# Fitting a minibinder to a MerR-family regulator

How do you bind a surface that is both greasy and charged? This site on a putative MerR-family transcriptional regulator from Actinomycetes mixes arginines with tyrosines, methionines and small polar residues, spread over helices and loops. Covering the nonpolar parts can favor binding, but any polar group buried along the way needs a partner to replace the water it loses.

Target sequence, possibly a single domain of the protein: MDDPVHASCGEPVVDPLAGEDCAGTLTIAEAAAATGVSTHTLRYYERAGLMRDPVARATSQHRRYSADDIRWVTFLTRLRMTGMPIREMARYARLAGAGEGNEADRLALLTEHRRRVLERLDEVQRNLAAIDKKIAVYQERIDR

Starting minibinder, 64 residues: DPIEEAIEFIIQVIESEGFKKMTEDQLRKIAKELLKEQPYTFSPEEKKEIITTVMKYLLKKKAQ

A model of the two together, with the target as the first chain:
Amino acid sequence: MDDPVHASCGEPVVDPLAGEDCAGTLTIAEAAAATGVSTHTLRYYERAGLMRDPVARATSQHRRYSADDIRWVTFLTRLRMTGMPIREMARYARLAGAGEGNEADRLALLTEHRRRVLERLDEVQRNLAAIDKKIAVYQERIDR
Amino acid sequence: DPIEEAIEFIIQVIESEGFKKMTEDQLRKIAKELLKEQPYTFSPEEKKEIITTVMKYLLKKKAQ
Repeated sequence: MDDPVHASCGEPVVDPLAGEDCAGTLTIAEAAAATGVSTHTLRYYERAGLMRDPVARATSQHRRYSADDIRWVTFLTRLRMTGMPIREMARYARLAGAGEGNEADRLALLTEHRRRVLERLDEVQRNLAAIDKKIAVYQERIDR
Repeated sequence: DPIEEAIEFIIQVIESEGFKKMTEDQLRKIAKELLKEQPYTFSPEEKKEIITTVMKYLLKKKAQ
């Protein structure tokens, strides 16, 4: 019950019962369930160069996703959900996969993305304020 | 444009696979599944527009 499941691989395992190769690897179906994206999206992320590290293959040639892969896909999906273009996500993945020494480049890319997200948030808030004014006008007419 | 972004993403994902051997029903199911992953909430009318546009493109490409 309280047994740690992270083994000699050094990472927390996602599935403590898994592992012909390395504890905690997931099938593509399990990875899709864990990340909330479809198996089609997972294959696309690999084919489009969005995975930081190569996705492992079992002897059967089926994809095996590590805990690090799951965390990475989850982060990529947050970037996409906040509107980062696929080409920018690919650039970020290349920097992340190139090892140490480019943290400033990764920071600059994410900082610019943050700026764009905040700009869009502000625009939505201004539009909401206009809607609120219109609602108030109609509410006043109804309450008369 | 959220509708154009959704269409582009769905098409990019499906085109990255060997989609030409898939049936129309299989393609529609995949497109609907991918639509659920999009960052925007779409009205039923917008969902129909997205799926219709995606399918029109894919069936045209399938025939080539």

All structures and outcomes here are computed, with each mutation's effect inferred from how a predictive model rates the interface, and nothing is measured. Each step mutates the binder and compares the variant with the parent sequence, the best design up to that point.

## 1. What do V13->F and E37->M do together?

Result: Computed binding goes down sharply, and the starting design remains the parent sequence.

In the binder's first helix, V13 rests against the target's H40 and Y44. In its second, E37 forms a salt bridge with target R80 and hydrogen bonds with target S38 and T41. Phenylalanine needs more room than valine, and methionine cannot stand in for a carboxylate. Either could be at fault, and the model cannot place the variant reliably.

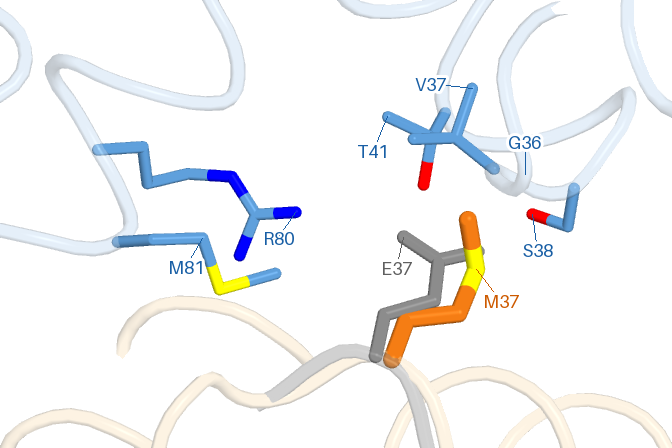
E37->M near target S38, T41 and R80, with the variant overlaid on the earlier pose and the old side chain in gray, the new in orange and target residues in blue. In every panel, a dashed line is a polar contact in that particular model; the text counts only contacts that most of the models share.

## 2. How does P39->K change things?

Result: Computed binding goes up, and this variant becomes the parent sequence.

Position 39 lies in the loop after the binder's second helix. Proline touches target M81, and so does lysine. Elsewhere, binder F9 gains contact with target T41, while binder E37 loses some of its contact with target S38. Removing proline's rigid ring may let the loop settle differently, but the contacts offer no clear explanation.

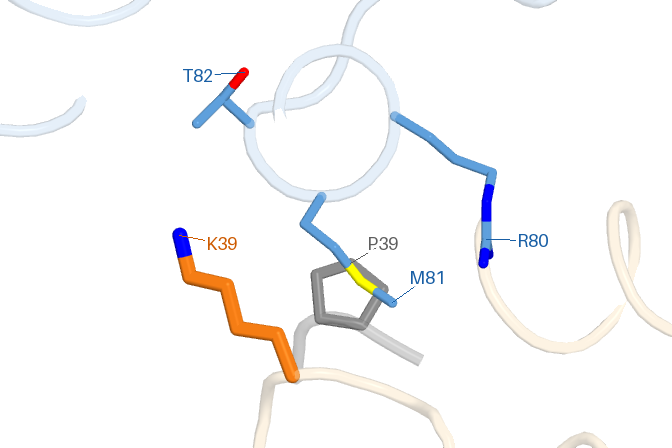
P39->K beside target R80, M81 and T82.

## 3. What happens with L34->Y?

Result: There is a large drop in computed binding, so L34 stays.

This leucine in the binder's second helix only grazes the target's S38, H40 and T41. Tyrosine reaches target R80, lying against it and forming a hydrogen bond. That sounds useful, yet R80 already partners the binder's F9 and E37. A bulky ring may crowd that arrangement, although the contacts alone do not account for the drop.

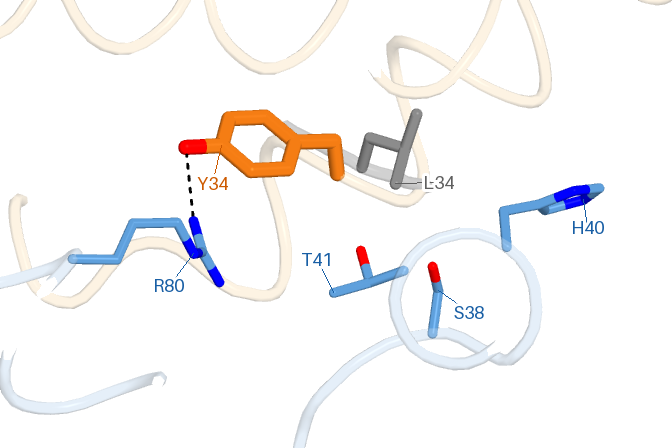
L34->Y among target S38, H40, T41 and R80.

## 4. What is the effect of K39->W?

Result: Computed binding goes down, and the parent sequence keeps its lysine.

Tryptophan gives up lysine's contact with target M81 and finds no lasting replacement. Binder E5, E17 and F19 pick up contacts, but the hydrogen bond from binder Q12 to target Y44 disappears, as does the packing of binder I30 on target H40 and of binder E37 on target V37. Such scattered changes suggest that the large ring shifts how the whole binder sits.

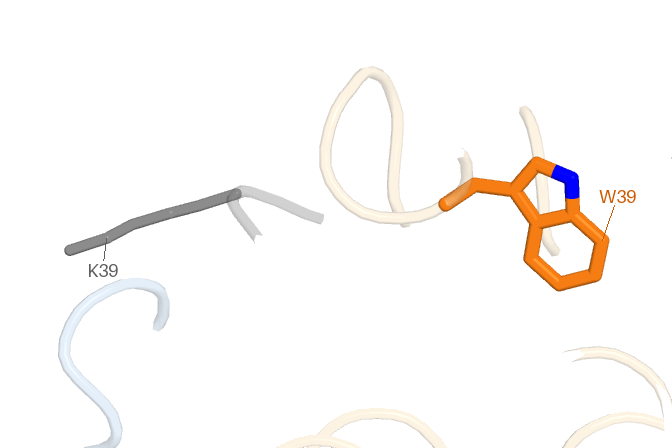
K39->W with the old binder overlaid on the new pose and no target residue near enough to draw.

## 5. What does E37->M do alone?

Result: Computed binding falls steeply, and the mutation is discarded.

Binder E37 ties together the backbone of target S38, the hydroxyl of T41 and the positive charge of R80. Methionine has similar reach but no charge and little capacity for hydrogen bonding, and the model finds no convincing way to dock the variant. This mutation could therefore explain step 1 by itself, which leaves the effect of V13->F unknown.

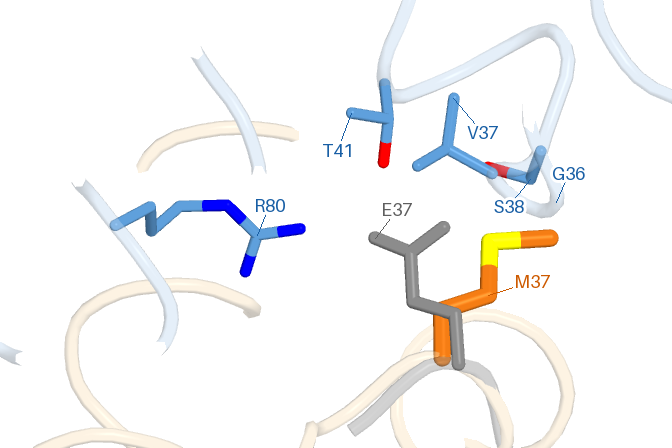
E37->M near target S38, T41 and R80, with the variant superimposed on the earlier pose.

## 6. How do S16->E and E17->V play out?

Result: The pair sends computed binding far down, leaving the parent sequence unchanged.

Both positions are in the binder's first helix. S16 touches target Y44 and makes a backbone hydrogen bond to R47, while E17 hydrogen bonds to target H40 and forms salt bridges with R43 and R47. The variant moves the negative charge back by one residue, which turns it roughly 100 degrees around the helix, and its placement becomes uncertain. The acid may need to point where E17 does, but the two mutations cannot be judged separately.

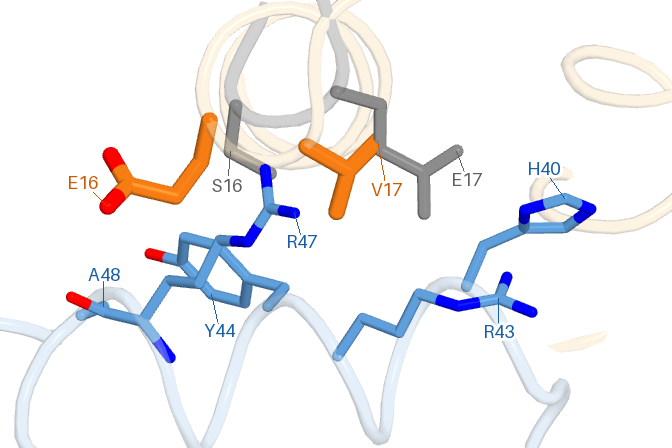
S16->E and E17->V facing target H40, R43, Y44 and R47.

## 7. What comes of E5->Y with K39->T?

Result: Computed binding goes up substantially, and both mutations enter the parent sequence.

Near the start of the binder's first helix, E5 only brushes target R120. Tyrosine instead lies against the target's R80, G83 and M84 and hydrogen bonds to the M84 backbone. Glycine has no side chain, so a flat ring can come close to the loop there. Meanwhile, threonine at binder position 39 has less contact with target M81 than lysine did. The new contacts point toward Y5, though this step alone cannot divide the credit.

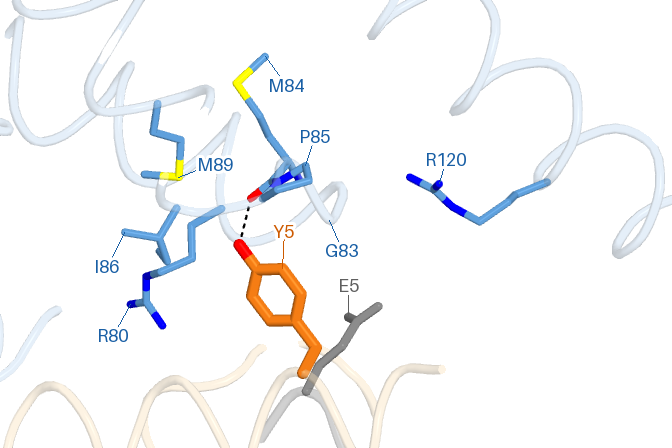
E5->Y near target R80, G83, M84 and R120.

## 8. How does the design respond to Y5->F?

Result: Computed binding goes down, so tyrosine is retained.

This mutation removes only the hydroxyl. The ring still meets target G83 and M84, but both the hydrogen bond to the M84 backbone and the contact with R80 are lost. Binder S16 gains contact with target Y44 without making up the difference. The hydroxyl appears to matter, perhaps by holding the ring in position.

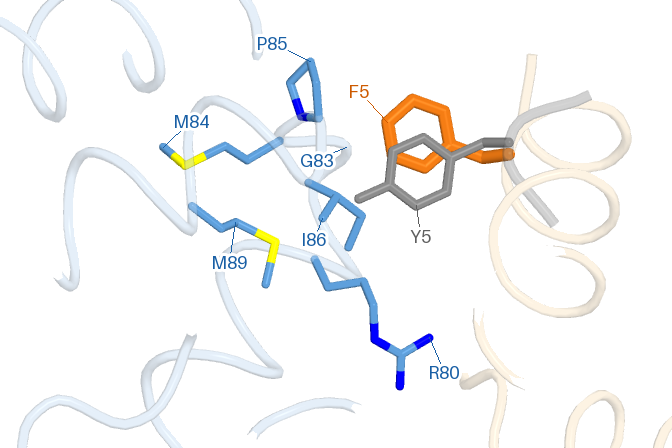
Y5->F alongside target R80, G83 and M84.

## 9. What do F9->Y and L34->M bring?

Result: A steep fall in computed binding follows, and neither mutation is kept.

F9, in the binder's first helix, nestles among the target's T41, Y44, Y45, R80 and I86. Tyrosine adds hydrogen bonds to T41 and R80 but no longer packs against T41 or Y45. Binder M34, like leucine, hardly reaches the target. New hydrogen bonds also join binder Y5 to the backbone of target R80, and binder E33 to target H40.

So extra hydrogen bonds do not guarantee a better prediction. The hydroxyl may disturb a snug pocket, or the methionine may alter the binder's own packing.

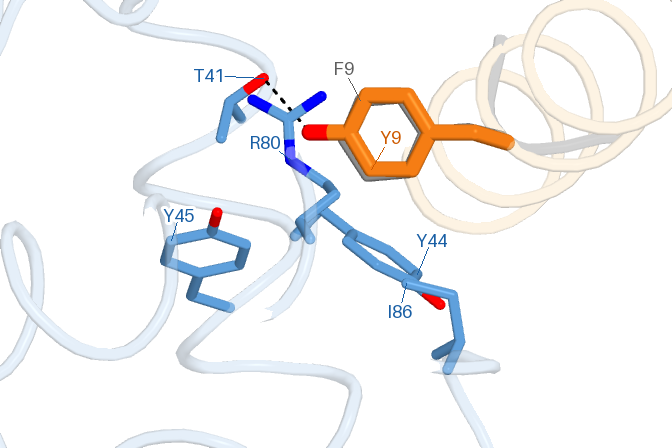
F9->Y among target T41, Y44, Y45, R80 and I86.

## 10. What happens with Y5->N?

Result: Computed binding declines, and Y5 stays in the parent sequence.

Asparagine can form hydrogen bonds, but it is much shorter than tyrosine and makes no consistent contact with the target. The packing against target R80, G83 and M84 goes, along with the bond to the M84 backbone. A polar group here probably needs enough reach to meet that loop.

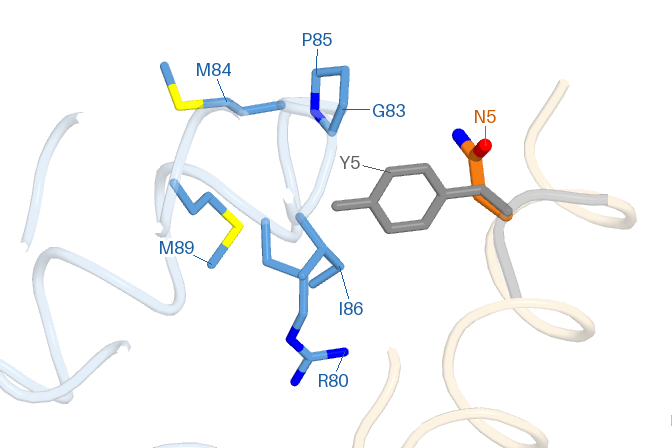
Y5->N near target R80, G83 and M84.

## 11. What is the effect of Y5->I?

Result: With isoleucine, computed binding goes down, so the parent sequence stands.

This short, branched side chain only skims target G83 and cannot hydrogen bond to M84. Binder S16 gains contact with target Y44, as it did with phenylalanine. Being hydrophobic seems insufficient at position 5, where tyrosine also supplies length, a flat face and a polar tip.

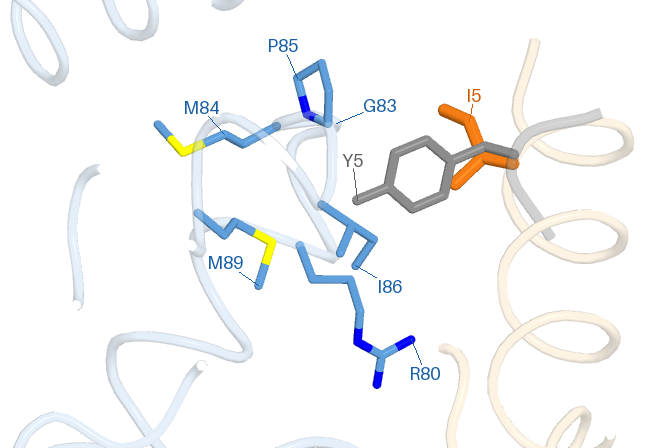
Y5->I beside the target's G83 and M84.

## 12. How do F9->R and E33->D fare?

Result: Computed binding drops a long way, and both mutations are set aside.

The model offers no dependable arrangement for this complex. Arginine replaces the binder ring that fits against target Y44, Y45 and I86, and would bring a positive charge close to target R80. Aspartate shortens a side chain in the binder's second helix that touches target S38. Chemistry makes F9->R the likelier cause, but neither mutation is tested alone.

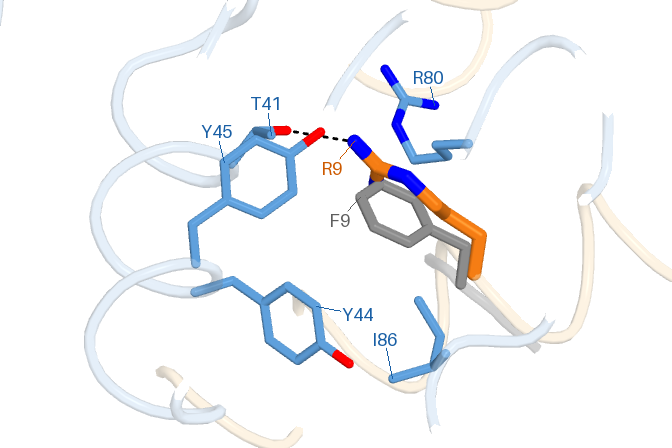
F9->R with target Y44, Y45, R80 and I86.

## 13. What does S16->W do?

Result: Computed binding goes down markedly, and serine stays.

In the current parent sequence, S16 lies just at the edge of target Y44 and R47. Tryptophan presses against both, reaches A48 and makes a backbone hydrogen bond to R47. However, neighboring binder E17 loses its salt bridge with R47. The ring may draw that arginine away from its charged partner, at a cost the added packing does not repay.

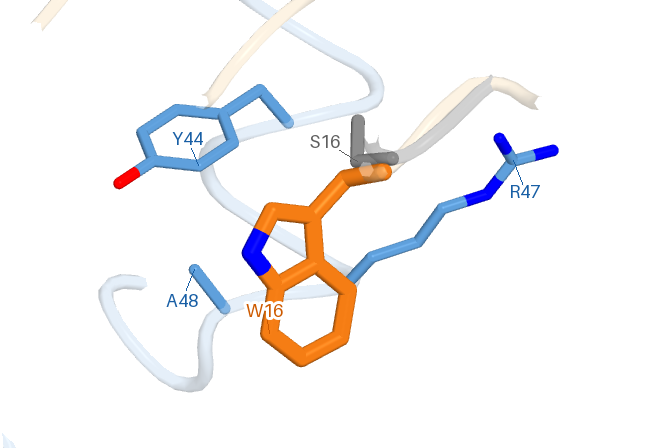
S16->W next to target Y44, R47 and A48.

## 14. What follows from Y5->E?

Result: Computed binding goes down, and the parent sequence keeps Y5.

Glutamate forms a salt bridge with target R120 but abandons R80, G83 and M84. Binder F9 also loses contact with target Y45, while binder S16 gains contact with target Y44. An exposed salt bridge competes with water, which may make it a poor trade for tyrosine's fit. Because this variant restores the original E5 while keeping T39, it shows that tyrosine supplies at least part of the predicted gain in step 7.

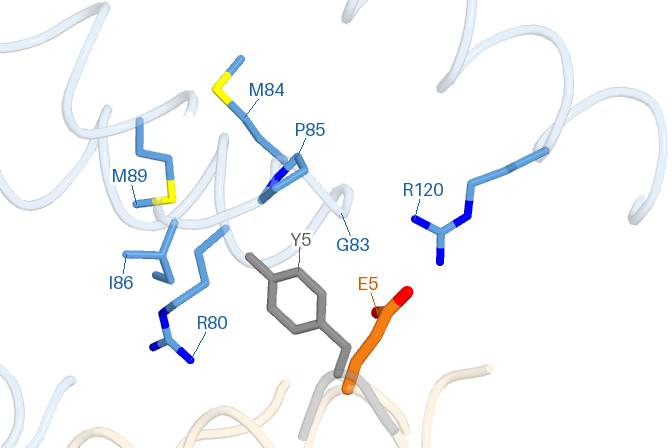
Y5->E near target R80, G83, M84 and R120.

## 15. What do Q12->K and E37->Q do together?

Result: The variant shows a large loss of computed binding and is not carried forward.

Q12, in the binder's first helix, rests on target Y44 and hydrogen bonds to it, whereas lysine keeps only the packing. Binder Q37 still touches target V37 and S38 and bonds to the S38 backbone. It loses the salt bridge with R80 and the hydrogen bonds to the S38 and T41 side chains. Binder F9 also slips off target I86. Both mutations remove polar contacts, so either could contribute.

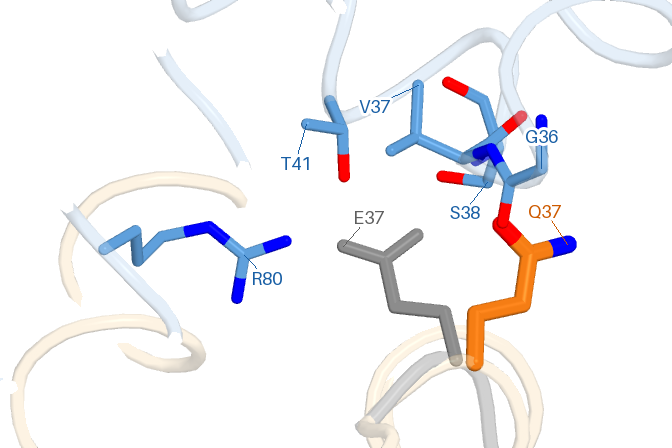
E37->Q near target V37, S38, T41 and R80.

## 16. How does Q38->S change things?

Result: Computed binding holds about level, and the parent sequence retains Q38.

This binder loop residue has only a glancing contact with target R80 and M81, and serine still brushes M81. With so little interaction to lose, the position seems to tolerate a smaller polar side chain.

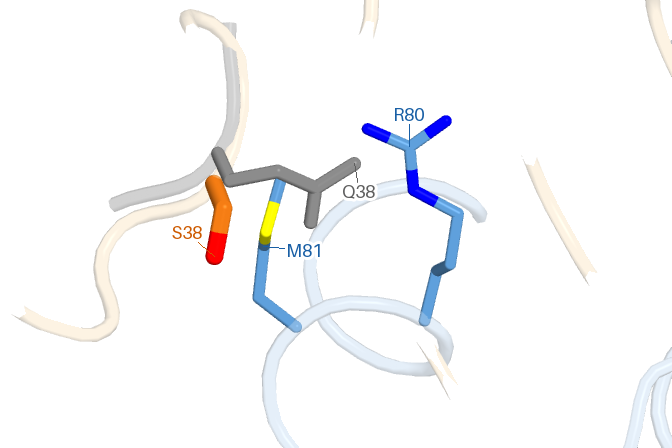
Binder Q38->S beside target R80 and M81.

## 17. What comes of Y5->E with V13->M?

Result: Down goes computed binding, by a wide margin, and neither mutation is adopted.

The variant gives up binder Y5's hold on the target loop and lengthens the side chain that sits against target H40 and Y44. Its position on the target can no longer be predicted with confidence. Y5->E alone cost less in step 14, so V13->M appears to add to the loss, at least in this combination. The space there may suit a compact residue.

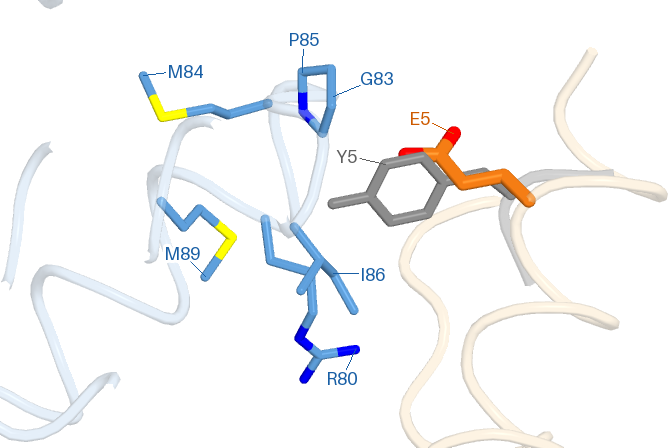
Y5->E near target R80, G83 and M84.

## 18. What does E37->Q do alone?

Result: Computed binding goes down heavily, so E37 remains.

Glutamine has nearly the shape of glutamate but no charge. It keeps contact with target V37 while losing the salt bridge with R80 and the hydrogen bonds to S38 and T41. Binder F9 again parts from target I86. Together with the methionine in step 5, this suggests that the carboxylate itself is what matters. It could also explain step 15 without any cost from Q12->K.

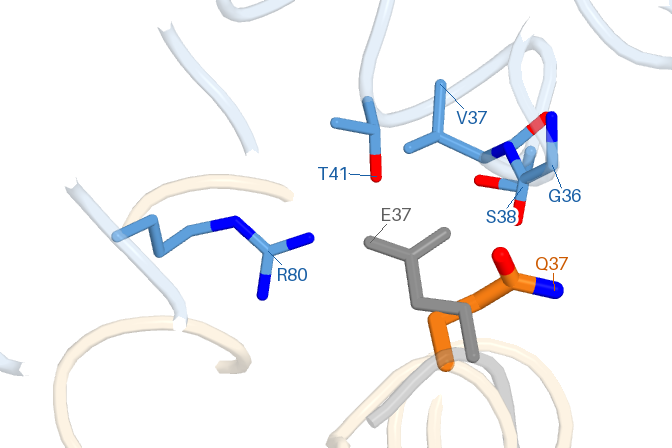
E37->Q among target V37, S38, T41 and R80.

## What this target wants from a binder

The best design comes from step 7 and differs from the start by E5->Y and P39->T. Its computed binding is far higher, and its interface is predicted with confidence.

Final sequence: DPIEYAIEFIIQVIESEGFKKMTEDQLRKIAKELLKEQTYTFSPEEKKEIITTVMKYLLKKKAQ

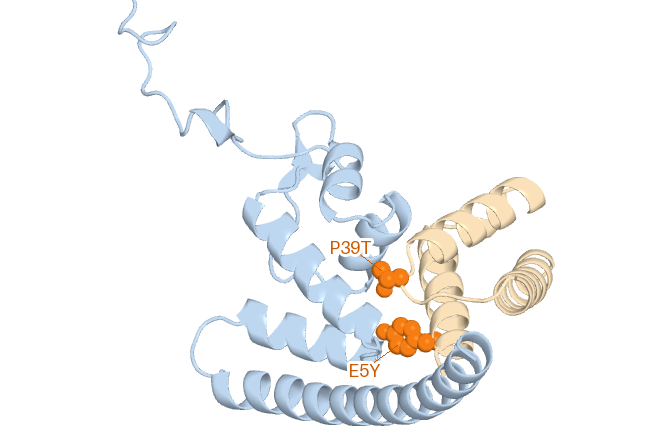
The whole final complex, with the target in pale blue, the binder in pale orange and the side chains that differ from the start as orange spheres.

The predictions most clearly favor glutamate at binder position 37, pairing with target R80 and hydrogen bonding to S38 and T41, and tyrosine at position 5, lying against target G83 and bonding to the M84 backbone. Each beats every replacement tried.

The modelled interface also rests on the nonpolar ring of binder F9 among target Y44, Y45 and I86, the compact V13 against target H40 and Y44, and the acidic E17 beside target R43 and R47. Binder Q12 adds a hydrogen bond to target Y44, while I30 and E33 touch target H40 and S38. These positions are changed only in pairs, or never in the case of I30, so their preferences are less certain.

The predictions argue against removing the charge at binder position 37 or placing large aromatic rings at positions 16, 34 and 39, while position 38 appears more forgiving. Above all, they favor preserving the partners of the target's arginines over simply adding contacts.